Mutating a nanobody against PhoP

The starting design is a 112-residue nanobody (VHH) with no reliably predicted placement on its target, so none of its side chains can be assigned a contact. The target sequence, possibly a single domain, comes from the alkaline phosphatase synthesis transcriptional regulatory protein PhoP of Syntrophus. All structures and binding effects described here are computed, and none is measured.

Target: MTQTGKLILVVDDDPNLRLLLAINLEKAGFKTLEASNGVKALQLLQDHKQDPVPDLIVTDAVMPLLDGYGLIREVRSEPAFSRIPLILLTGNDGGQPVENAIRPDSYQKKPFIFSDLLAKVENLLARV

Starting nanobody: EVQLVESGGGLVQAGGSLRLSCVASGIDLSMNILAWYRQPPGNERDWVATIYQDYTAYADSVKGRFTVSRDNAKNTLYLQMNSLEPEDTATYYCWDVTNFIWGQGTLVTVSS

Here is the predicted structure of the unmutated complex.
């Protein structure tokens, strides 16, 4: 059931949530890249533009410099990355209507248990 | 029921030392990501230190002065704070990152 070997980009300015996500995703068989804000996330995407491109992005909504919605907009605007599924971590009720340019593929409300997030990751990775 | 209770805060002069304790119940500390945060008066809560198994990490502002550790037999997380500065004045919280559970906090005041 696990999509092992897939590369997940984890973007969060809180080092502990970033650590939590990376450890548990790797235990589930994924590889991870980490960024502490949206600007660094875009830099990592550009560095991996040719191979390997991340298969999925998990990003926090609120971050310094470039927030999660701004990151979604930038990812959607670049053809090399525009199809990467995104999960937005939110303290709000998520799922509010937003324009497509900043709409994530799924929301994960904080606080959460990891198994709930993992199910969303696996569901998005299984779409073909 | 998971519960985290901090203690050991108080008033200390600059250059002094304190050891904070965080006693956990209902949880095995060795299996979870645990962290110390602090909230200076009128400011946001800032990360201080993390421990996960043998992994430790520190904010730049406290490296070399603070040491995080744990005692699994006592189910207790510690923060040893040395060379304290007035800027270290804050309410200190322990956080079970894995379970999203915070302690109630312990106040540290560092006088000049």

Numbering runs sequentially along each chain and follows no antibody scheme. Residues belong to the nanobody unless marked as the target's. Each design is made from, and compared with, the best so far, called the working design.

Design 1. What happens with Y52L/Y55W in CDR2 and F100H in CDR3, three aromatic positions with no known partners? Result: Predicted affinity decreases, and the placement stays uncertain. The mutations trade one ring for a branched chain, enlarge another and make the third more polar, but no contacts show which matters. The starting design remains the working design.

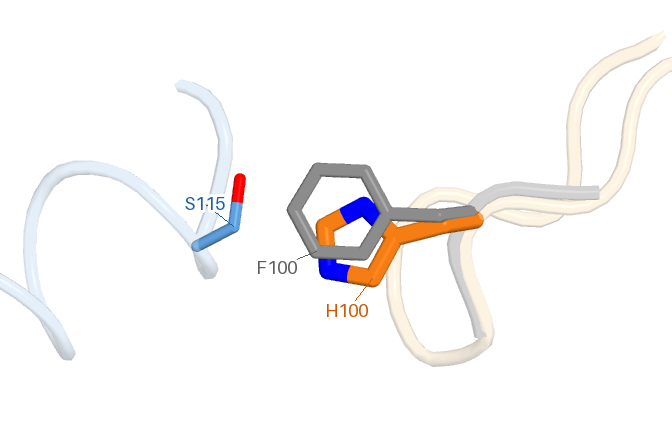
F100H near target S115, with the designs overlaid; in all close-ups the old side chain is gray, the new one orange and the target's residues blue. Throughout, dashed lines are the polar contacts of just the one model drawn; the discussion ignores those that don't recur across predictions.

Design 2. How does I33N/T50N/T98D fare, with one polar replacement in each CDR? None of the old residues has a defined contact. Result: This is expected to be a weaker binder and is set aside. Asparagine and aspartate generally need hydrogen-bond partners to offset the water they lose on burial, and the unsettled model identifies none.

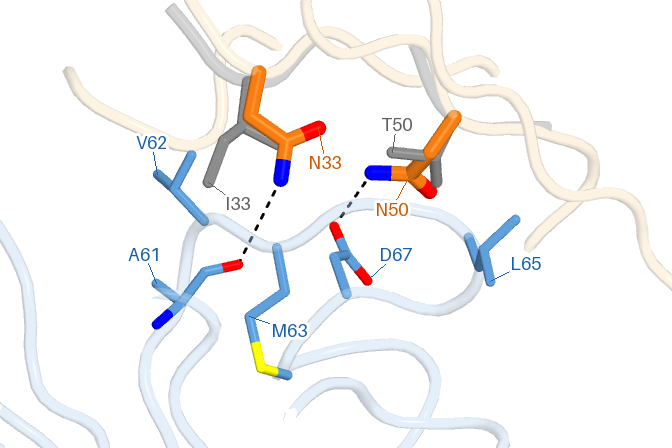
I33N and T50N with target A61, V62, M63, L65 and D67, the designs overlaid.

Design 3. What does A35R/Y52L/T98L do? It puts a long, charged side chain in CDR1 and leucines in CDR2 and CDR3, all at sites without established partners. Result: The combination is predicted to diminish binding and is dropped. Arginine needs far more room than alanine, but without a dependable complex, crowding is only a guess.

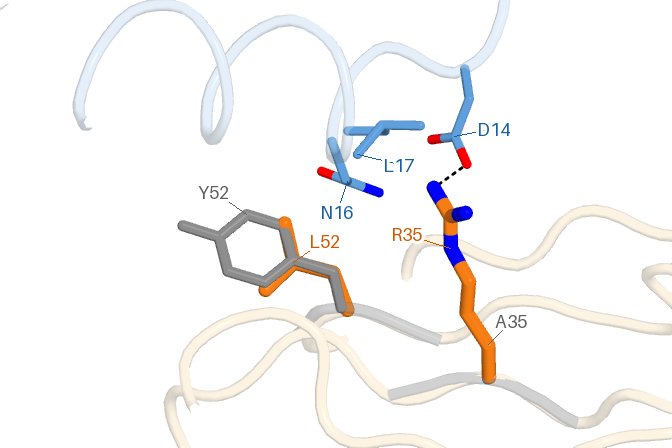
Y52L and A35R with target D14, N16 and L17, the designs overlaid.

Design 4. What follows from I33L/T50S/Y55W/F100M, which reshapes uncharged side chains in all three CDRs, none with an assigned contact? Result: Predicted affinity falls, and the mutations are discarded. The nanobody still has no convincing position on the target, so contacts cannot explain the loss.

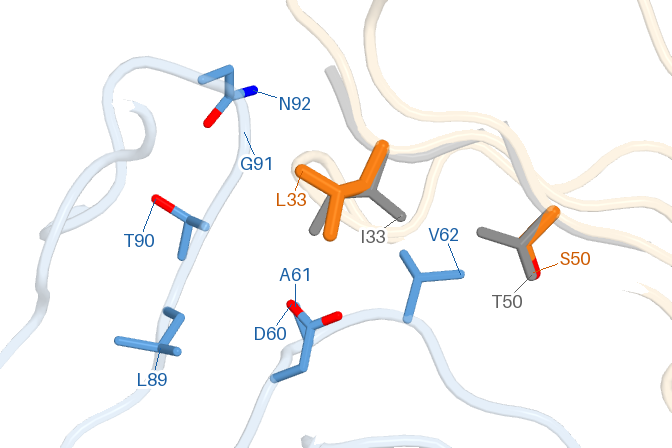
I33L and T50S with target D60, V62, L89 and N92, the designs overlaid.

Design 5. How does T50Y/Y52F/V97A/F100W compare? It adds aromatic bulk at 50 and 100, removes a hydroxyl at 52 and shortens 97, all from an undefined placement. Result: The set is predicted to be damaging and is not kept. Large rings can bury much surface when they meet a matching hollow, but no such fit emerges with any certainty.

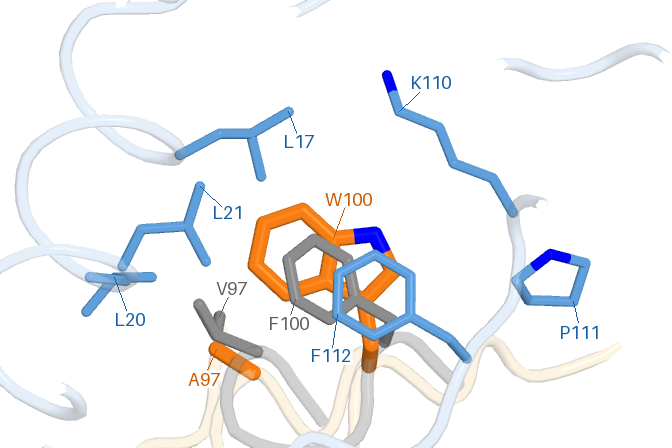
F100W and V97A with target L17, L20, P111 and F112, the designs overlaid.

Design 6. What is the effect of I33T/Y55H/F100S, which makes a residue in each CDR smaller and more polar? The old side chains have no traceable partners. Result: Predicted affinity decreases, and the working design stands. Less nonpolar surface may leave less to bind with, though the binding position is too uncertain to check this.

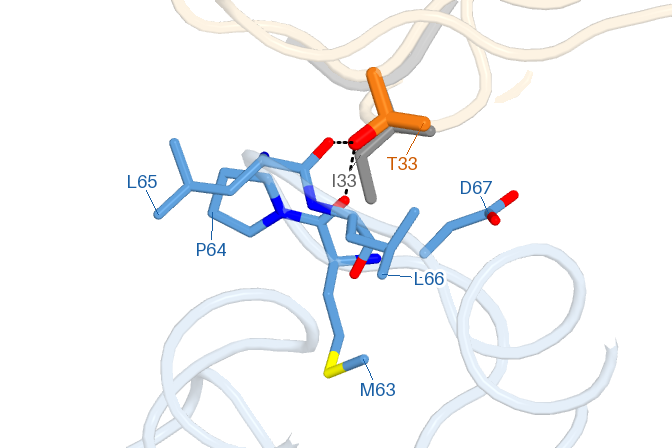
I33T with target M63, P64, L65 and L66, the designs overlaid.

Design 7. What about the fairly conservative I33L/Y52M/F100Y? It moves a branch point in CDR1, replaces a CDR2 ring with a flexible chain and adds a hydroxyl in CDR3, again with no known contacts at stake. Result: This is expected to be a weaker binder and is left behind. No trustworthy interface appears, and the cause remains open.

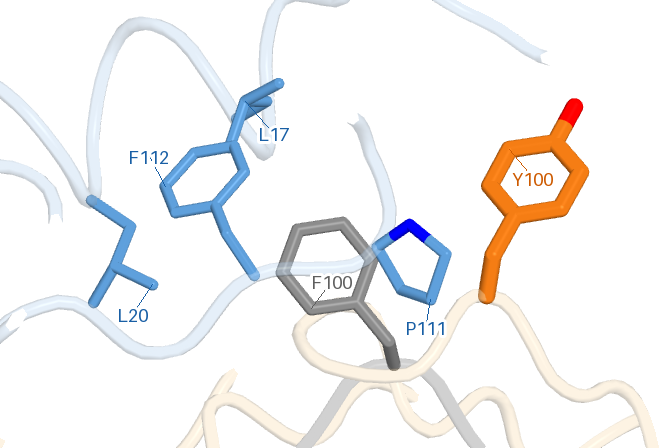
F100Y with target L17, L20, P111 and F112.

Design 8. What happens when T50L/Y52F/Y55A strips the hydroxyl groups from these CDR2 positions, whose partners are undetermined? Result: The mutations are predicted to diminish binding and are not retained. The placement stays ambiguous, so lost hydrogen bonding cannot be told apart from altered shape.

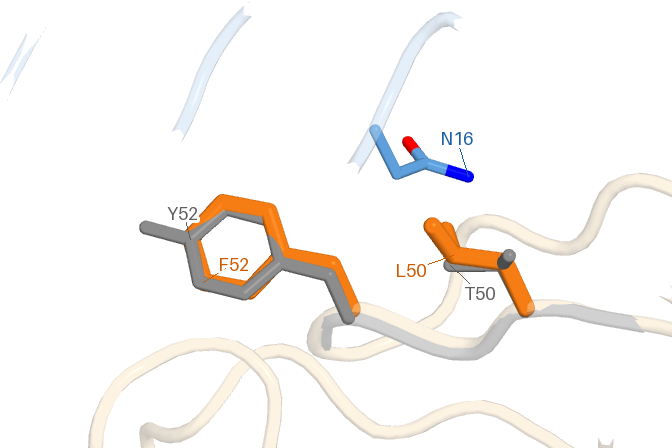
T50L and Y52F with target N16, the designs overlaid.

Design 9. How does T50V/Y52T/V97L/F100I perform, putting branched side chains at CDR2 and CDR3 sites that have no mapped contacts? Result: Predicted affinity falls, and the set is abandoned. Two aromatic rings are gone, but the model offers no firm interface on which to judge their loss.

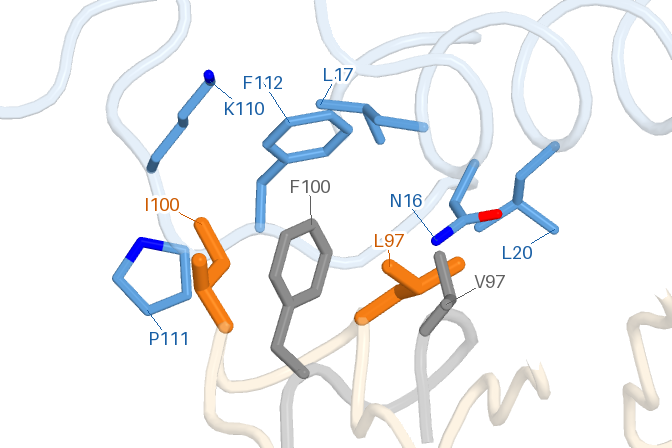
F100I and V97L with target N16, L17, L20 and F112.

Design 10. What comes of Y52R/W95Y/F100M, which adds a positive charge to CDR2 and changes two CDR3 aromatics, none tied to a target residue? Result: The combination is predicted to be damaging and is dropped. Arginine can pair with an acidic side chain, but no dependable pairing, or any other contact, is found.

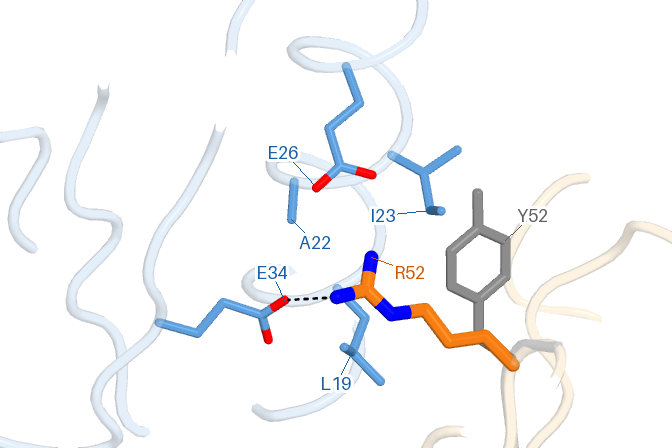
Y52R with target L19, I23, E26 and E34, the designs overlaid.

Design 11. What does D28I/I33L/V97F do? It removes a charge and reshapes a side chain in CDR1 and adds a ring in CDR3, where the old residues have no assignable contacts. Result: Predicted affinity decreases, so the starting design is still the working design. The added nonpolar surface yields no settled complex, and contacts give no explanation.

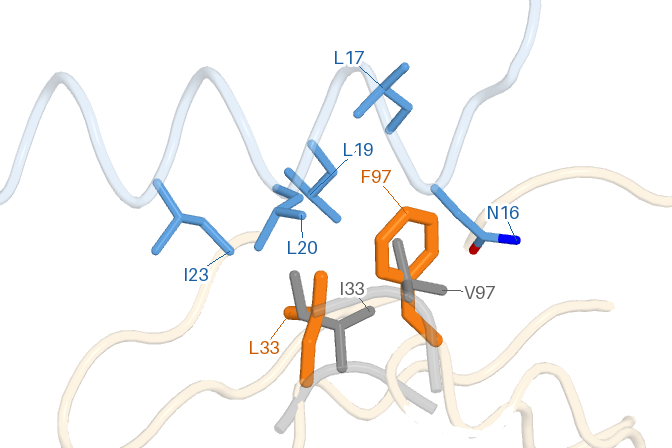
I33L and V97F with target N16, L17, L19, L20 and I23.

Design 12. How does I33L/Q53E/T56R fare, combining leucine in CDR1 with opposite charges in CDR2? The residues replaced have no known partners. Result: It is predicted to boost binding greatly and becomes the working design. A well-defined complex appears, with L33 lying against the target's helical residues N16, L19 and L20. Leucine plausibly suits this largely nonpolar patch, yet I33L is also present in designs 4, 7 and 11, so it is no guarantee of a gain. Neither E53 nor R56 touches the target consistently. They may act indirectly, but the contacts do not show how, and the credit belongs to the combination.

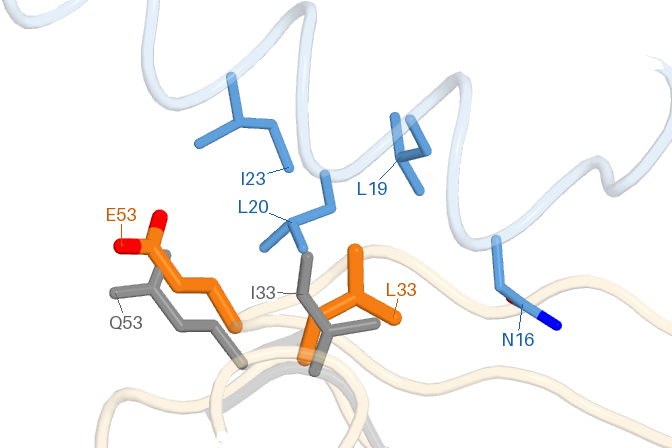
I33L and Q53E with target N16, L19, L20 and I23.

Design 13. What is the effect of L29V/L34M/F100R? In CDR1, L29 and L34 make no lasting contact with the target, while F100 in CDR3 rests on target L17, P111 and F112. Result: Predicted affinity falls sharply, the defined placement is lost, and design 12 stays. A charged arginine may be a poor substitute while position 100 sits on that nonpolar patch. The CDR1 mutations could also disturb the loop that carries L33.

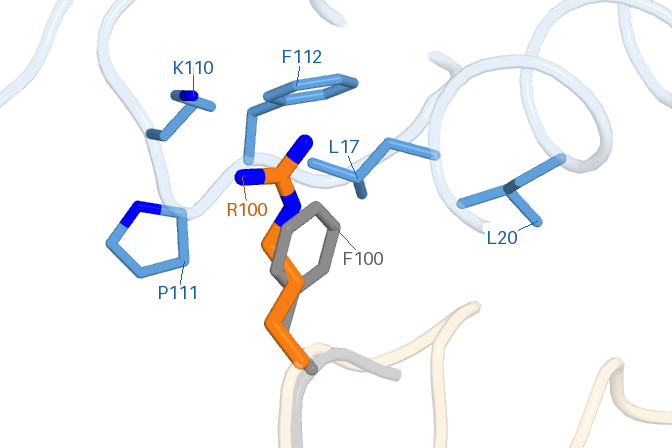
F100R with target L17, L20, P111 and F112, the designs overlaid.

Design 14. What follows from T50I/Y55L/W95F? In CDR2, T50 touches and hydrogen-bonds to target N16, and Y55 leans on target L19. In CDR3, W95 meets target L17. Result: This is expected to be a much weaker binder and is discarded. Its position on the target becomes unreliable. Isoleucine lacks the hydroxyl that threonine can offer N16, and the other two replacements are smaller than the originals, so both polar and packing losses may contribute.

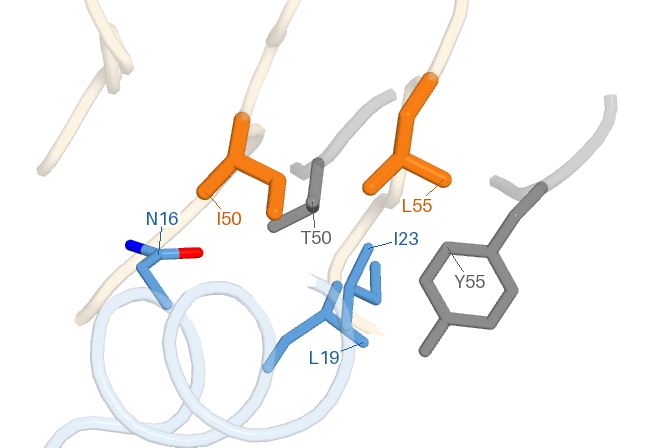
T50I and Y55L with target N16, L19 and I23.

Design 15. How does L33I/T50Q/Y52T compare? L33 covers target N16, L19 and L20, T50 hydrogen-bonds to target N16, and Y52 lies against target I23 while hydrogen-bonding to target K27. Result: The set is predicted to be severely damaging and is not kept. No clear placement survives. Isoleucine branches closer to the backbone than leucine, glutamine holds its polar group farther out than threonine, and threonine lacks tyrosine's reach. Any of these could spoil the fit.

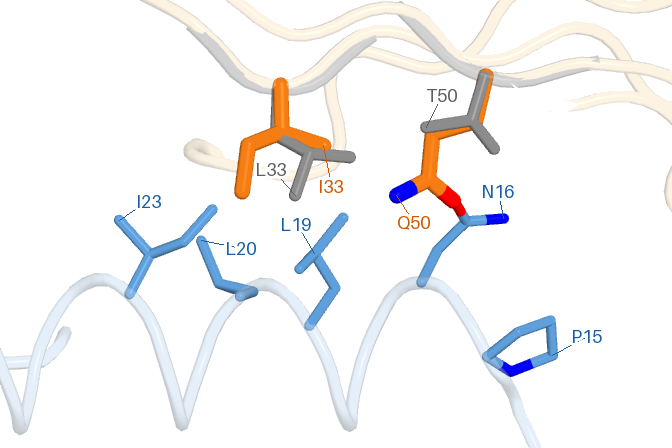
L33I and T50Q with target P15, N16, L19, L20 and I23, the designs overlaid.

Design 16. What happens with L33T/Y55E/F100T? L33 and Y55 both touch target L19, L33 also meets target N16 and L20, and F100 sits against target L17, P111 and F112. Result: Predicted affinity decreases steeply, and design 12 remains the working design. The complex is no longer well defined. A likely reason is that smaller, more polar residues cover these mostly hydrophobic surfaces poorly, though no single mutation is isolated.

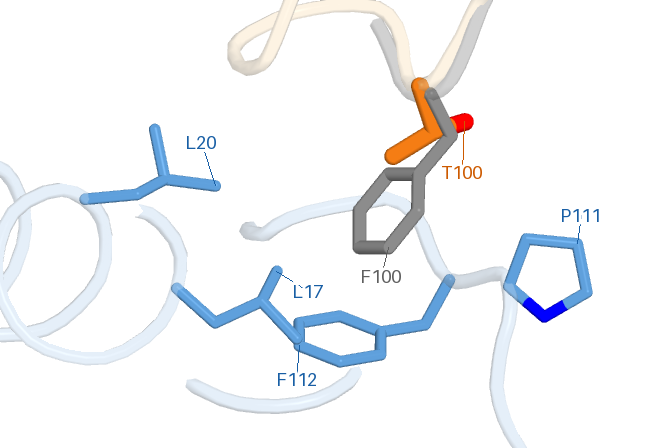
F100T with target L17, L20, P111 and F112, the designs overlaid.

Design 17. What does A57R/V97F/T98F do? A57 in CDR2 has no persistent contact. In CDR3, V97 touches target N16 and L20, and T98 only grazes target L20. Result: The combination is predicted to be advantageous and becomes the working design. R57 lies along target L19 and forms a salt bridge with E34 on a target strand. F97 contacts target N16 and L17, and F98 settles onto target L20. The nanobody also shifts: Y52 gains target L20, Y55 gains target I23, and E53 forms a salt bridge with target K27. Meanwhile L33 leaves target L19, F100 leaves target L17, and framework Y37 loses its hydrogen bond to target D14. Fuller coverage of the leucines and the new charge pairs probably outweigh these losses. V97F is also part of design 11, so it does not ensure improvement.

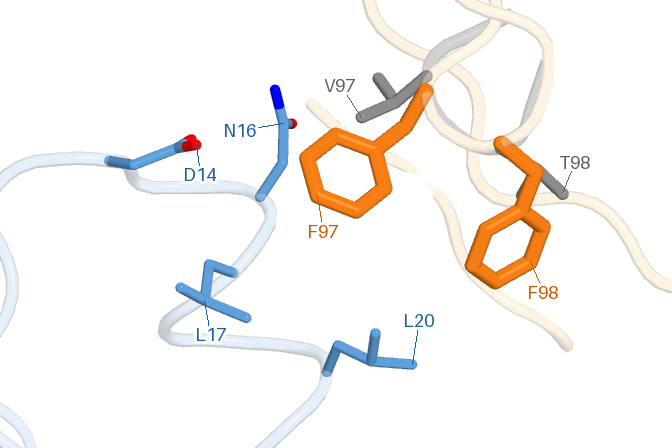
V97F and T98F with target D14, N16, L17 and L20, the designs overlaid.

Design 18. How does L29V/Y52F/Y55R/F100R fare? Y52 rests on target L20 and I23, and Y55 on target L19 and I23, while neither L29 nor F100 now holds a steady contact. Result: Predicted affinity rises, and this becomes the working design. F52 preserves the packing without a hydroxyl. R55 still touches target L19 and I23 and adds a salt bridge to target E26, and framework D60 gains one to target K40. These charge pairs may explain the gain, since arginine can pack with its stem and bind an acid with its tip. V29 and R100 make no regular contact. Both also occur in design 13, and F100R may be easier to accept now that position 100 has left the nonpolar patch. Y52F likewise appears in designs 5 and 8, so its value seems to depend on context.

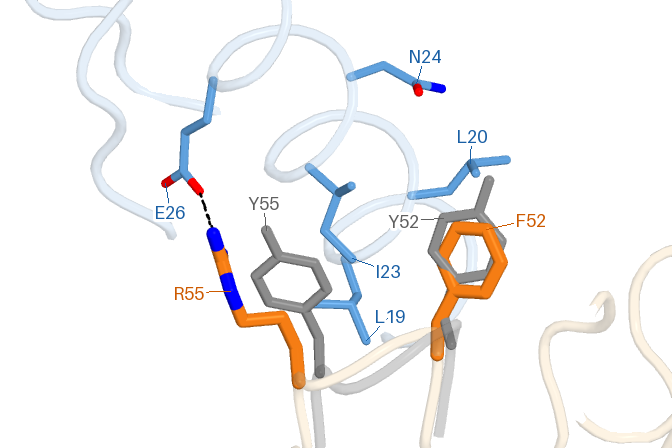
Y52F and Y55R with target L19, L20, I23, N24 and E26.

Design 19. What is the effect of L33Q/F52V/E53D/F98A? L33, F52 and F98 all converge on target L20. L33 also touches target N16, F52 touches target I23, and E53 pairs with target K27. Result: The mutations are predicted to diminish binding drastically and are dropped. The model can no longer place the nanobody with confidence. Making the residues around target L20 smaller or more polar probably undoes a hydrophobic cluster, and the shorter aspartate may struggle to reach target K27.

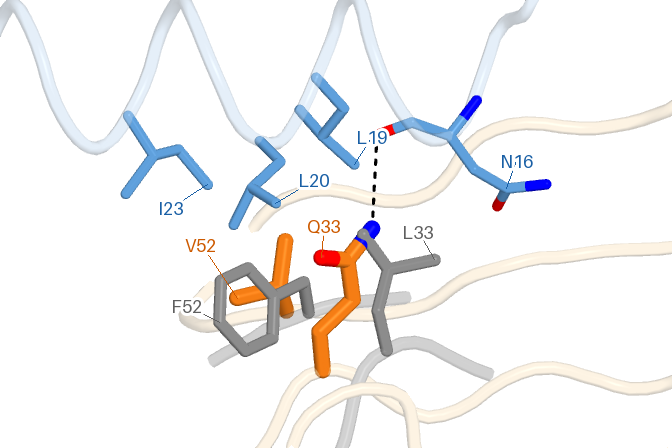
F52V and L33Q with target N16, L19, L20 and I23.

The best design overall is design 18, which carries L29V/I33L/Y52F/Q53E/Y55R/T56R/A57R/V97F/T98F/F100R. It has a confidently modelled interface and is expected to be a much stronger binder than the starting design.

Final nanobody: EVQLVESGGGLVQAGGSLRLSCVASGIDVSMNLLAWYRQPPGNERDWVATIFEDRRRYADSVKGRFTVSRDNAKNTLYLQMNSLEPEDTATYYCWDFFNRIWGQGTLVTVSS

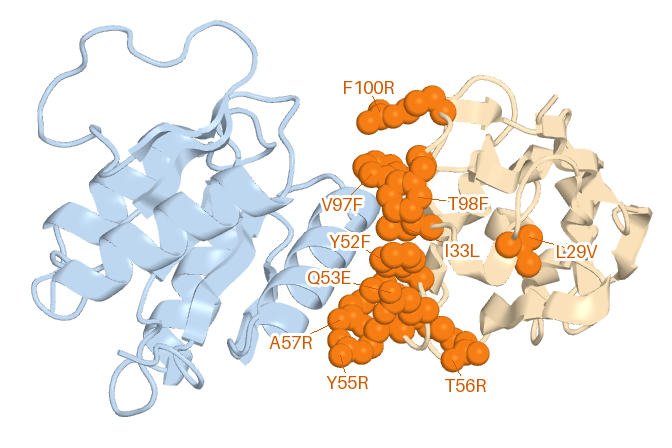
The whole final complex, with the target pale blue, the nanobody pale orange and the side chains that differ from the start shown as orange spheres.

The predictions favor a binder that covers the target's helical patch of L17, L19, L20 and I23 with sizeable nonpolar side chains. Leucine at 33 and phenylalanines at 52 and 98 surround target L20, phenylalanine at 97 meets target N16 and L17, and framework W47 rests on target P15. Target N16 also takes hydrogen bonds from T50 and framework Y37, which suggests keeping hydroxyl groups at those positions.

Around this core, the predictions favor complementary charges. Arginines at 55 and 57 lie across target L19 and reach target E26 and E34 respectively, while the acidic E53 and D60 pair with target K27 and K40. Positions 29, 56 and 100 make no consistent contact in the final model.

The predictions disfavor combinations that shrink the side chains around target L20 or make them polar, as well as those that replace T50. Because every design changes several residues at once, these preferences are inferences about groups of mutations, and the same mutation can fare differently with other neighbors or another placement.